Researcher: How can an antibody grip a site where hydrophobic side chains and loop backbone lie among charged residues? The target is the addiction module toxin RelE from Candidatus Woykebacteria.

Target: MKIFVDSRIESFLDKLTSVEKARLRRYRKLLEEYGLFLPEPYLKKLGKDLWELRPGNVRILFTGKKDKIIFAHAFY

Starting Fv: VH: EVQLVESGGGLVQPGGSLRLSCAASGYDINDYAMHWVRQAPGKGLEWIGGIIPVLGGTIFSPKFKGRFTISADTSKNTAYLQMNSLRAEDTAVYYCARLYSNKNYLYWGQGTLVTVSS VL: DIQMTQSPSSLSASVGDRVTITCRASSSDSLAPLHWYQQKPGKAPKLLIYSDDDLASGVPSRFSGSRSGTDFTLTISSLQPEDFATYYCQQFDGDRRTITFGQGTKVEIK

Modeller: It has to cover the greasy surface while satisfying the polar groups nearby. Every structure and outcome here is a model's prediction, with no binding measurements behind it. H: and L: mark the antibody's heavy and light chains, and target residues have no prefix. Numbering is sequential along each chain. Each variant is compared with its parent, the best design so far.

Researcher: What does L:D53E do in CDR-L2?

Modeller: Predicted binding is unchanged. Either carboxylate forms a salt bridge with K66, so the extra length seems immaterial. The starting design remains the parent.

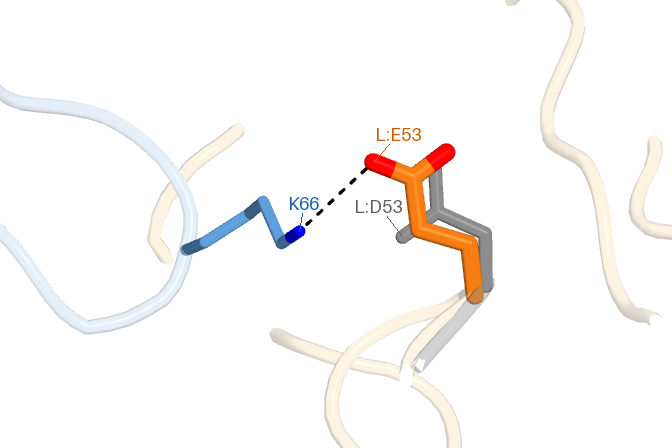
L:D53E beside K66, with the old side chain gray, the new one orange and target residues blue. Only one of the repeated predictions is pictured each time, with dashes for its possible hydrogen bonds; only those that persist from model to model count as bonds in the text.

Researcher: And H:A33F, H:K103N and L:F92V together?

Modeller: Predicted binding is greatly reduced, and no reliable pose emerges. In the parent, H:A33 lies against Y34 and F37, and L:F92 against L36 and F37. Crowding one position while hollowing out the other may spoil the fit.

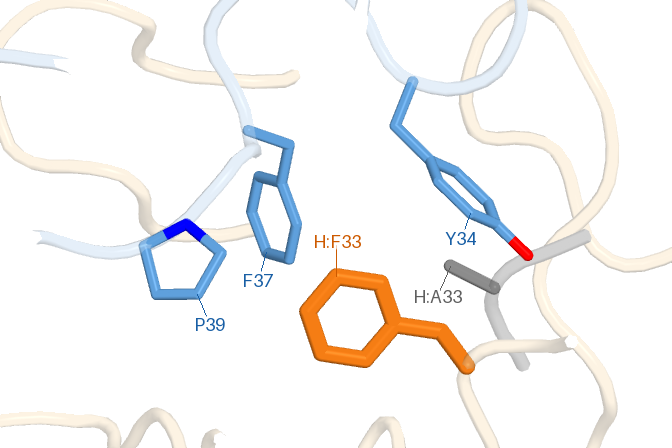
H:A33F with Y34, F37 and P39.

Researcher: What about L:S28N, L:L31F and L:G94S?

Modeller: They leave predicted binding unchanged, so none is kept. The asparagine engages K48, the phenylalanine adds M1 and W51 to the leucine's hydrophobic contacts, and the serine hydrogen-bonds to K45. Losses elsewhere, including L:D29's bond to D49, may offset this.

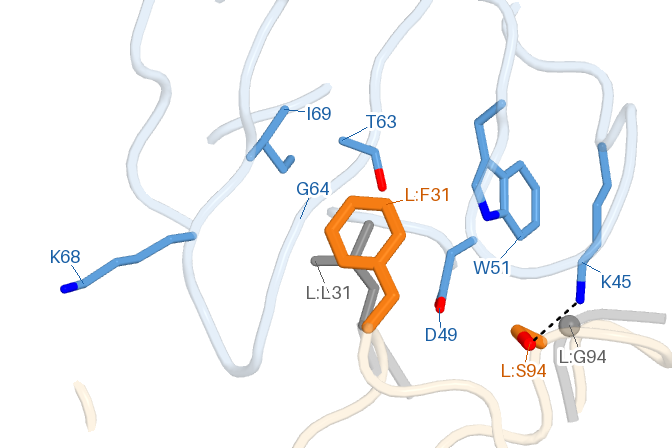
L:L31F and L:G94S near K45, D49 and W51.

Researcher: Suppose we combine L:D29Q, L:D54E and L:R97W?

Modeller: Predicted binding is sharply reduced, with no trustworthy pose. L:D29 and L:D54 originally pair with K45 and K66, while L:R97 in CDR-L3 hydrogen-bonds to the backbone of L36, L38 and L43. Tryptophan probably cannot reproduce that network, though it isn't isolated here.

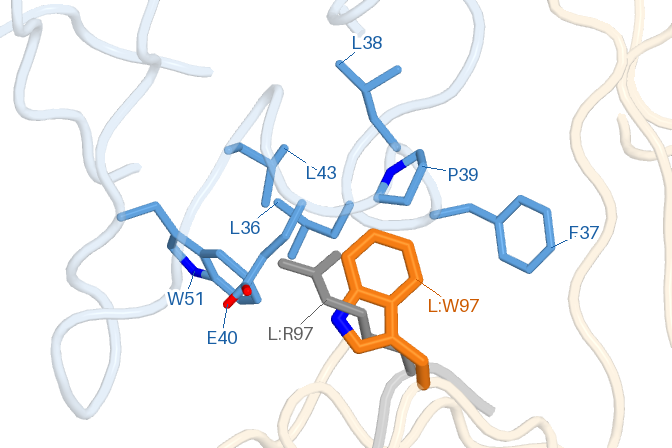
L:R97W laid onto the parent's pose, near L36, L38 and L43.

Researcher: How do H:I52V, L:D29N and L:R97S fare?

Modeller: Predicted binding is reduced. Valine still meets Y34 and F37, but asparagine forfeits the K45 salt bridge, and the short serine reaches only L36's backbone. Either polar loss could matter.

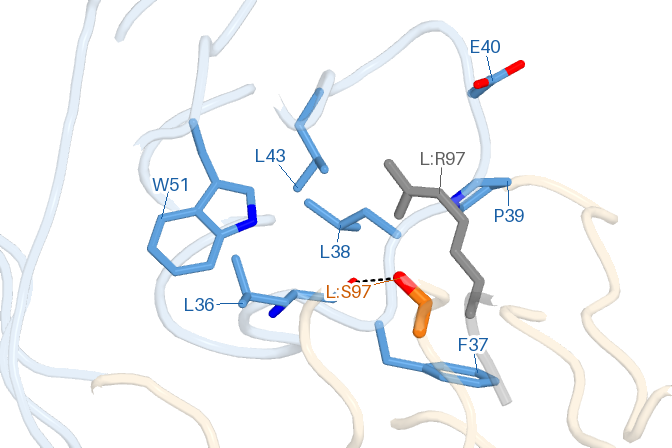
L:R97S near L36, L38 and L43.

Researcher: What happens with H:G57W in CDR-H2?

Modeller: Predicted binding is improved, and this becomes the parent. Glycine makes no lasting contact, whereas tryptophan rests on F37 and P39, and H:L55 moves from L30 to P39. The broad ring probably buries exposed hydrophobic surface.

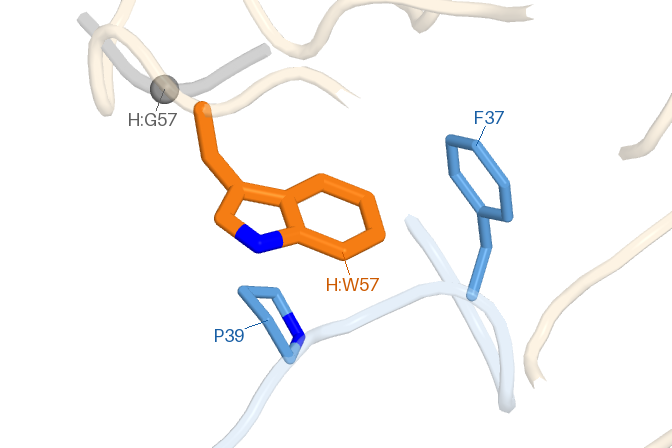
H:G57W with F37 and P39.

Researcher: And adding H:D31H with L:G94D?

Modeller: The pair improves predicted binding and is carried forward. In CDR-H1, histidine hydrogen-bonds to E33, which the like-charged aspartate only grazes. In CDR-L3, the new aspartate forms a salt bridge with K45. Both suggest better charge matching, but their shares can't be separated.

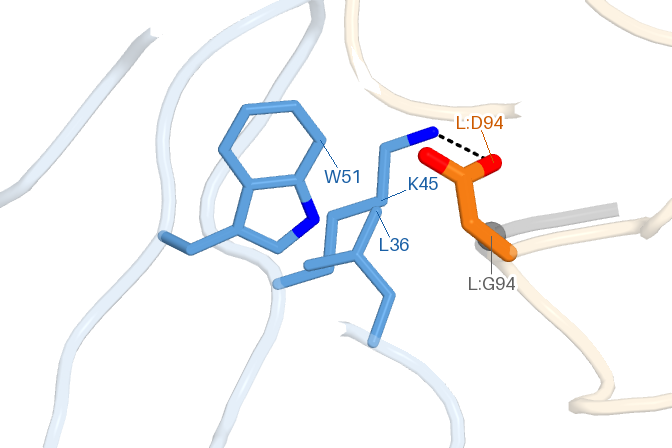
L:G94D with L36, K45 and W51.

Researcher: What of H:V54L and H:W57Y?

Modeller: Predicted binding is reduced. Leucine only brushes Y34, where valine sits snugly, and tyrosine keeps P39 but loses F37. The smaller ring may be unable to span both.

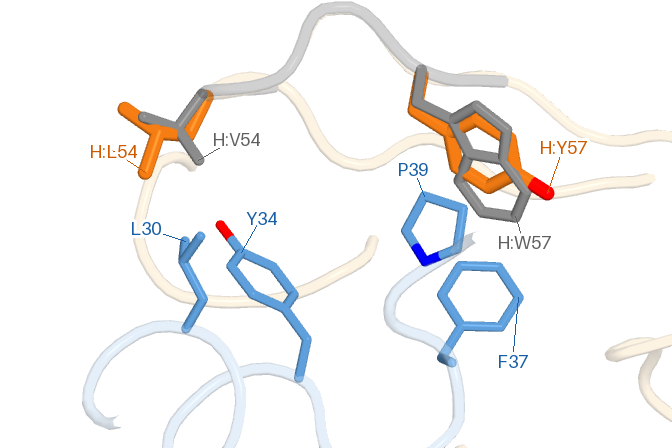
H:W57Y and H:V54L near Y34, F37 and P39.

Researcher: How about H:K103H, L:A32Y and L:D95S?

Modeller: Predicted binding is improved, giving a new parent with a shifted pose. In CDR-H3, histidine replaces an unengaged lysine and bonds to the backbone of L36 and F37, while H:Y100 loses its bond to L36. In CDR-L1, tyrosine reaches beyond alanine, covering M1 and L36 and bonding to D67 and K66's backbone. These gains apparently outweigh losing L:D95's salt bridge with K45.

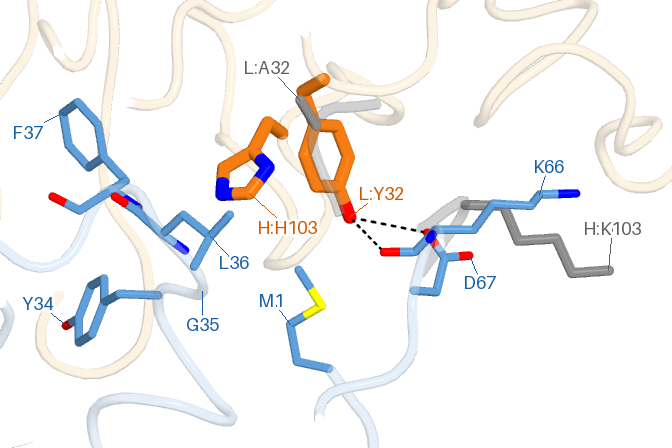
H:K103H and L:A32Y near M1, L36, F37, K66 and D67, with the old binder laid onto the new pose.

Researcher: What comes of H:L99W with L:P33S?

Modeller: Predicted binding is unchanged, so the parent stays. In CDR-H3, tryptophan retains leucine's F37 contact and adds a bond to Y34's backbone. However, serine gives up proline's contact with K66, and H:H103 loses its bond to F37.

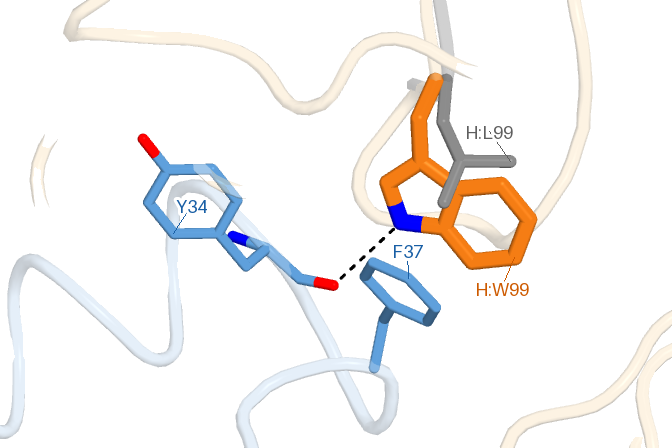
H:L99W with Y34 and F37.

Researcher: And H:L55I, H:L99W and L:R96K?

Modeller: Here predicted binding is reduced. Isoleucine preserves the P39 and Y42 contacts, tryptophan still meets F37, and neither residue at L:96 engages the target. H:S101 and H:H103 lose backbone bonds to M1 and L36, which may contribute.

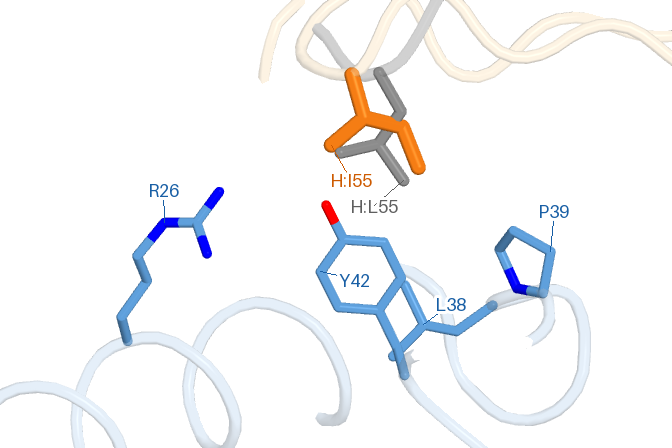
H:L55I near P39 and Y42.

Researcher: What if H:N30T accompanies H:L99W?

Modeller: That reduces predicted binding. Both positions keep their partners, Y34 and F37 respectively. The cost may be indirect, since H:Y32 loses its bond to Y34 and H:L55 leaves P39.

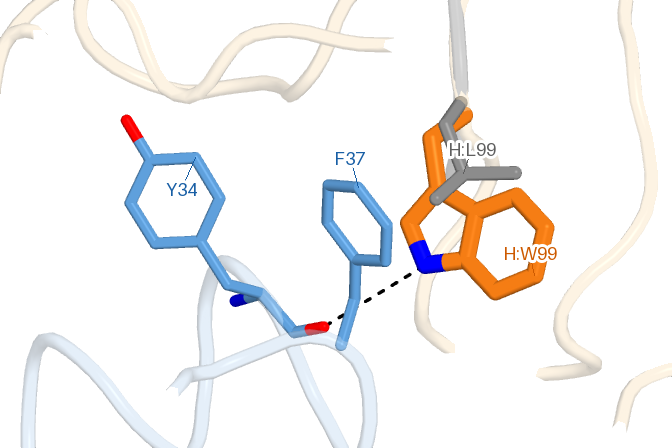
H:L99W beside Y34 and F37.

Researcher: What do H:L55V, L:Y32Q and L:Y50F do?

Modeller: Predicted binding is reduced. The shorter valine loses P39, and glutamine keeps L36 but none of tyrosine's links to M1, K66 or D67. Framework position L:50 hardly reaches D67 either way, so the other replacements are likelier causes.

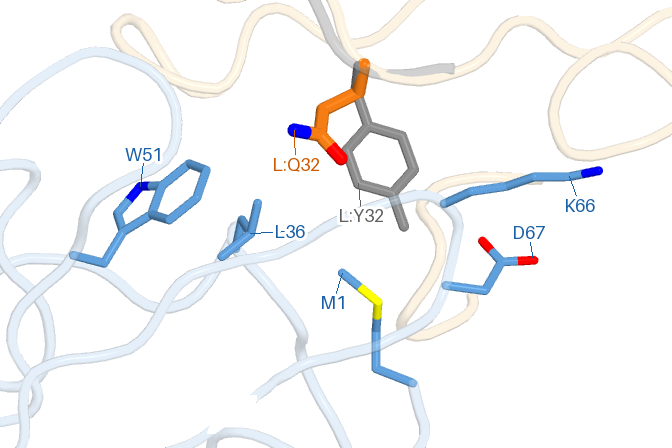
L:Y32Q near M1, L36, K66 and D67.

Researcher: And H:W57Y, H:L99F and L:F92Q?

Modeller: Predicted binding is heavily reduced. All three positions lose or loosen their hold on F37, although glutamine gains a bond to L36's backbone. That bond seems poor compensation for uncovering an aromatic ring.

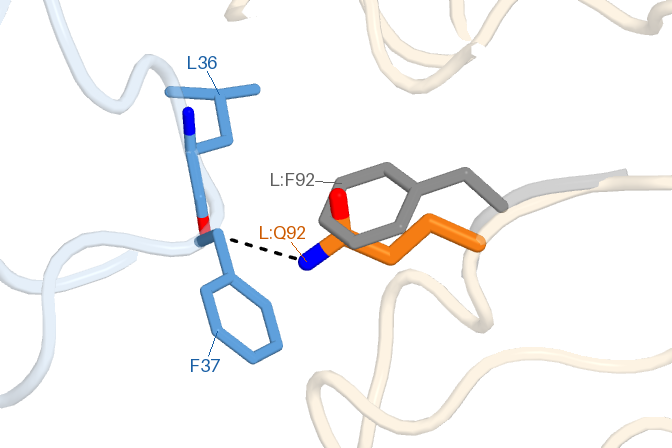
L:F92Q with L36 and F37.

Researcher: What does H:L99W do alone?

Modeller: It greatly reduces predicted binding. Tryptophan still touches F37, but H:H103 loses G35 and its bond to F37, and L:Y32 loses M1. Bulk may disturb the neighbours, yet similar losses accompany the unchanged result with L:P33S, so the contacts don't explain the size of the drop.

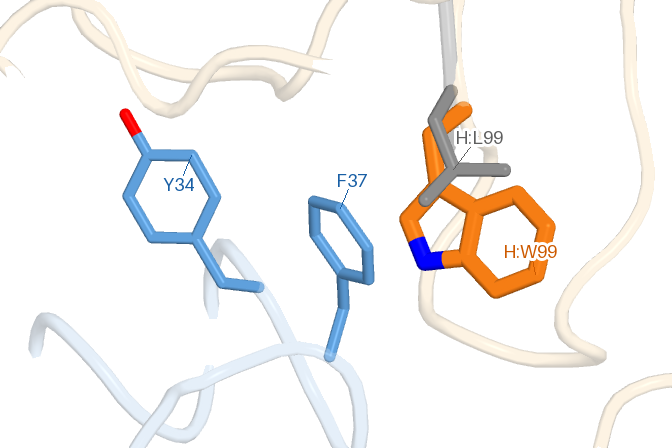
H:L99W near Y34 and F37.

Researcher: How about H:N30D, H:S101D and L:F92I?

Modeller: Predicted binding is strongly reduced, and the pose moves. H:D30 keeps the backbone bond to Y34, but H:D101 loses serine's bond to M1, and isoleucine lets go of L36 and F37. Added negative charge near E33 may also hurt.

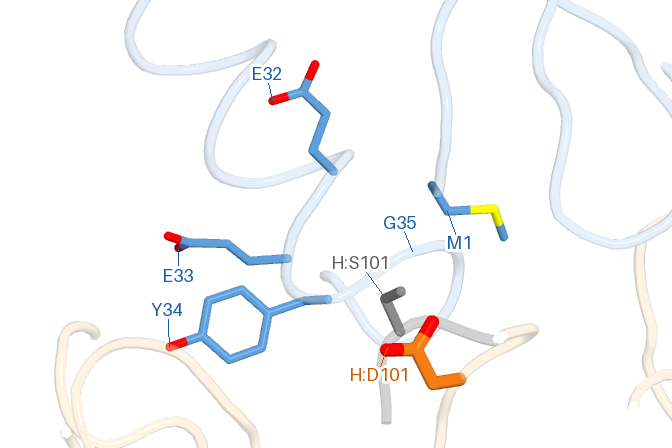
H:S101D near M1, E32 and E33.

Researcher: And H:N30I in CDR-H1?

Modeller: Predicted binding is greatly reduced. The backbone bond to Y34 survives, so the contacts offer no explanation. Asparagine might help shape its own loop.

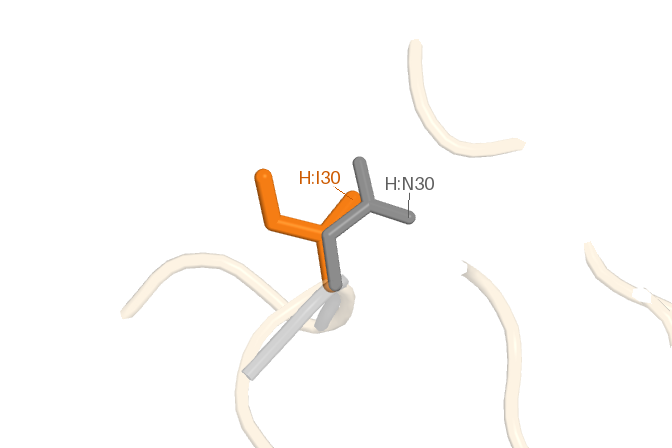
H:N30I, with no target residue close enough to draw.

Researcher: What about H:I52V, H:L99Y and L:R97D?

Modeller: Predicted binding is severely reduced, leaving no dependable pose. All three original residues touch F37. Aspartate also cannot donate arginine's hydrogen bonds to L38 and L43, a plausible but unisolated cause.

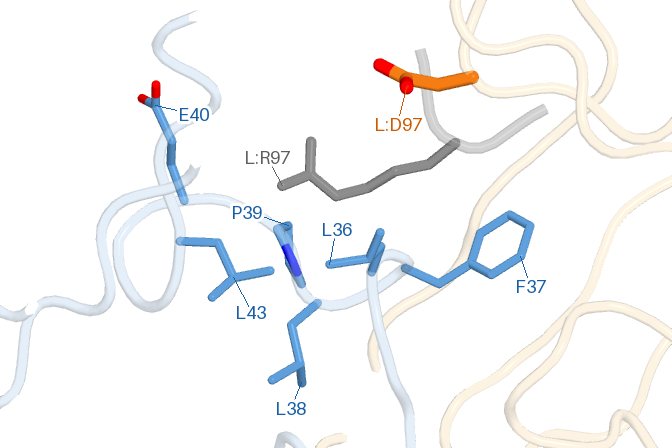
L:R97D near F37, L38 and L43.

Researcher: Which design comes out best overall?

Modeller: The one carrying H:D31H, H:G57W, H:K103H, L:A32Y, L:G94D and L:D95S. Its predicted binding is greatly improved over the start, and its modelled interface is confident.

Final Fv: VH: EVQLVESGGGLVQPGGSLRLSCAASGYDINHYAMHWVRQAPGKGLEWIGGIIPVLGWTIFSPKFKGRFTISADTSKNTAYLQMNSLRAEDTAVYYCARLYSNHNYLYWGQGTLVTVSS VL: DIQMTQSPSSLSASVGDRVTITCRASSSDSLYPLHWYQQKPGKAPKLLIYSDDDLASGVPSRFSGSRSGTDFTLTISSLQPEDFATYYCQQFDDSRRTITFGQGTKVEIK

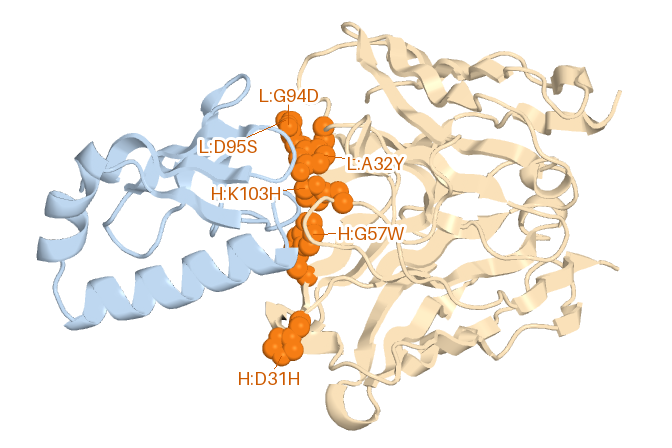
The whole final complex, target pale blue and binder pale orange, with side chains that differ from the start as orange spheres.

Researcher: So what does this target want from a binder?

Modeller: The predictions favor hydrophobic cover over Y34, L36, F37 and P39: tryptophan at H:57, phenylalanine at L:92, alanine at H:33 and aliphatic residues at H:52, H:54, H:55 and H:99. They favor hydrogen-bonding side chains facing the target's backbone, namely arginine at L:97, histidine at H:103 and tyrosine at L:32. Around that core, they favor carboxylates at L:94 for K45 and at L:53 and L:54 for K66, with histidine at H:31 for E33.

They disfavor isoleucine for H:N30 and, in most settings, tryptophan for H:L99. Variants that replace L:R97 or L:F92, or shrink H:W57, all have reduced predicted binding, although those replacements always come with others.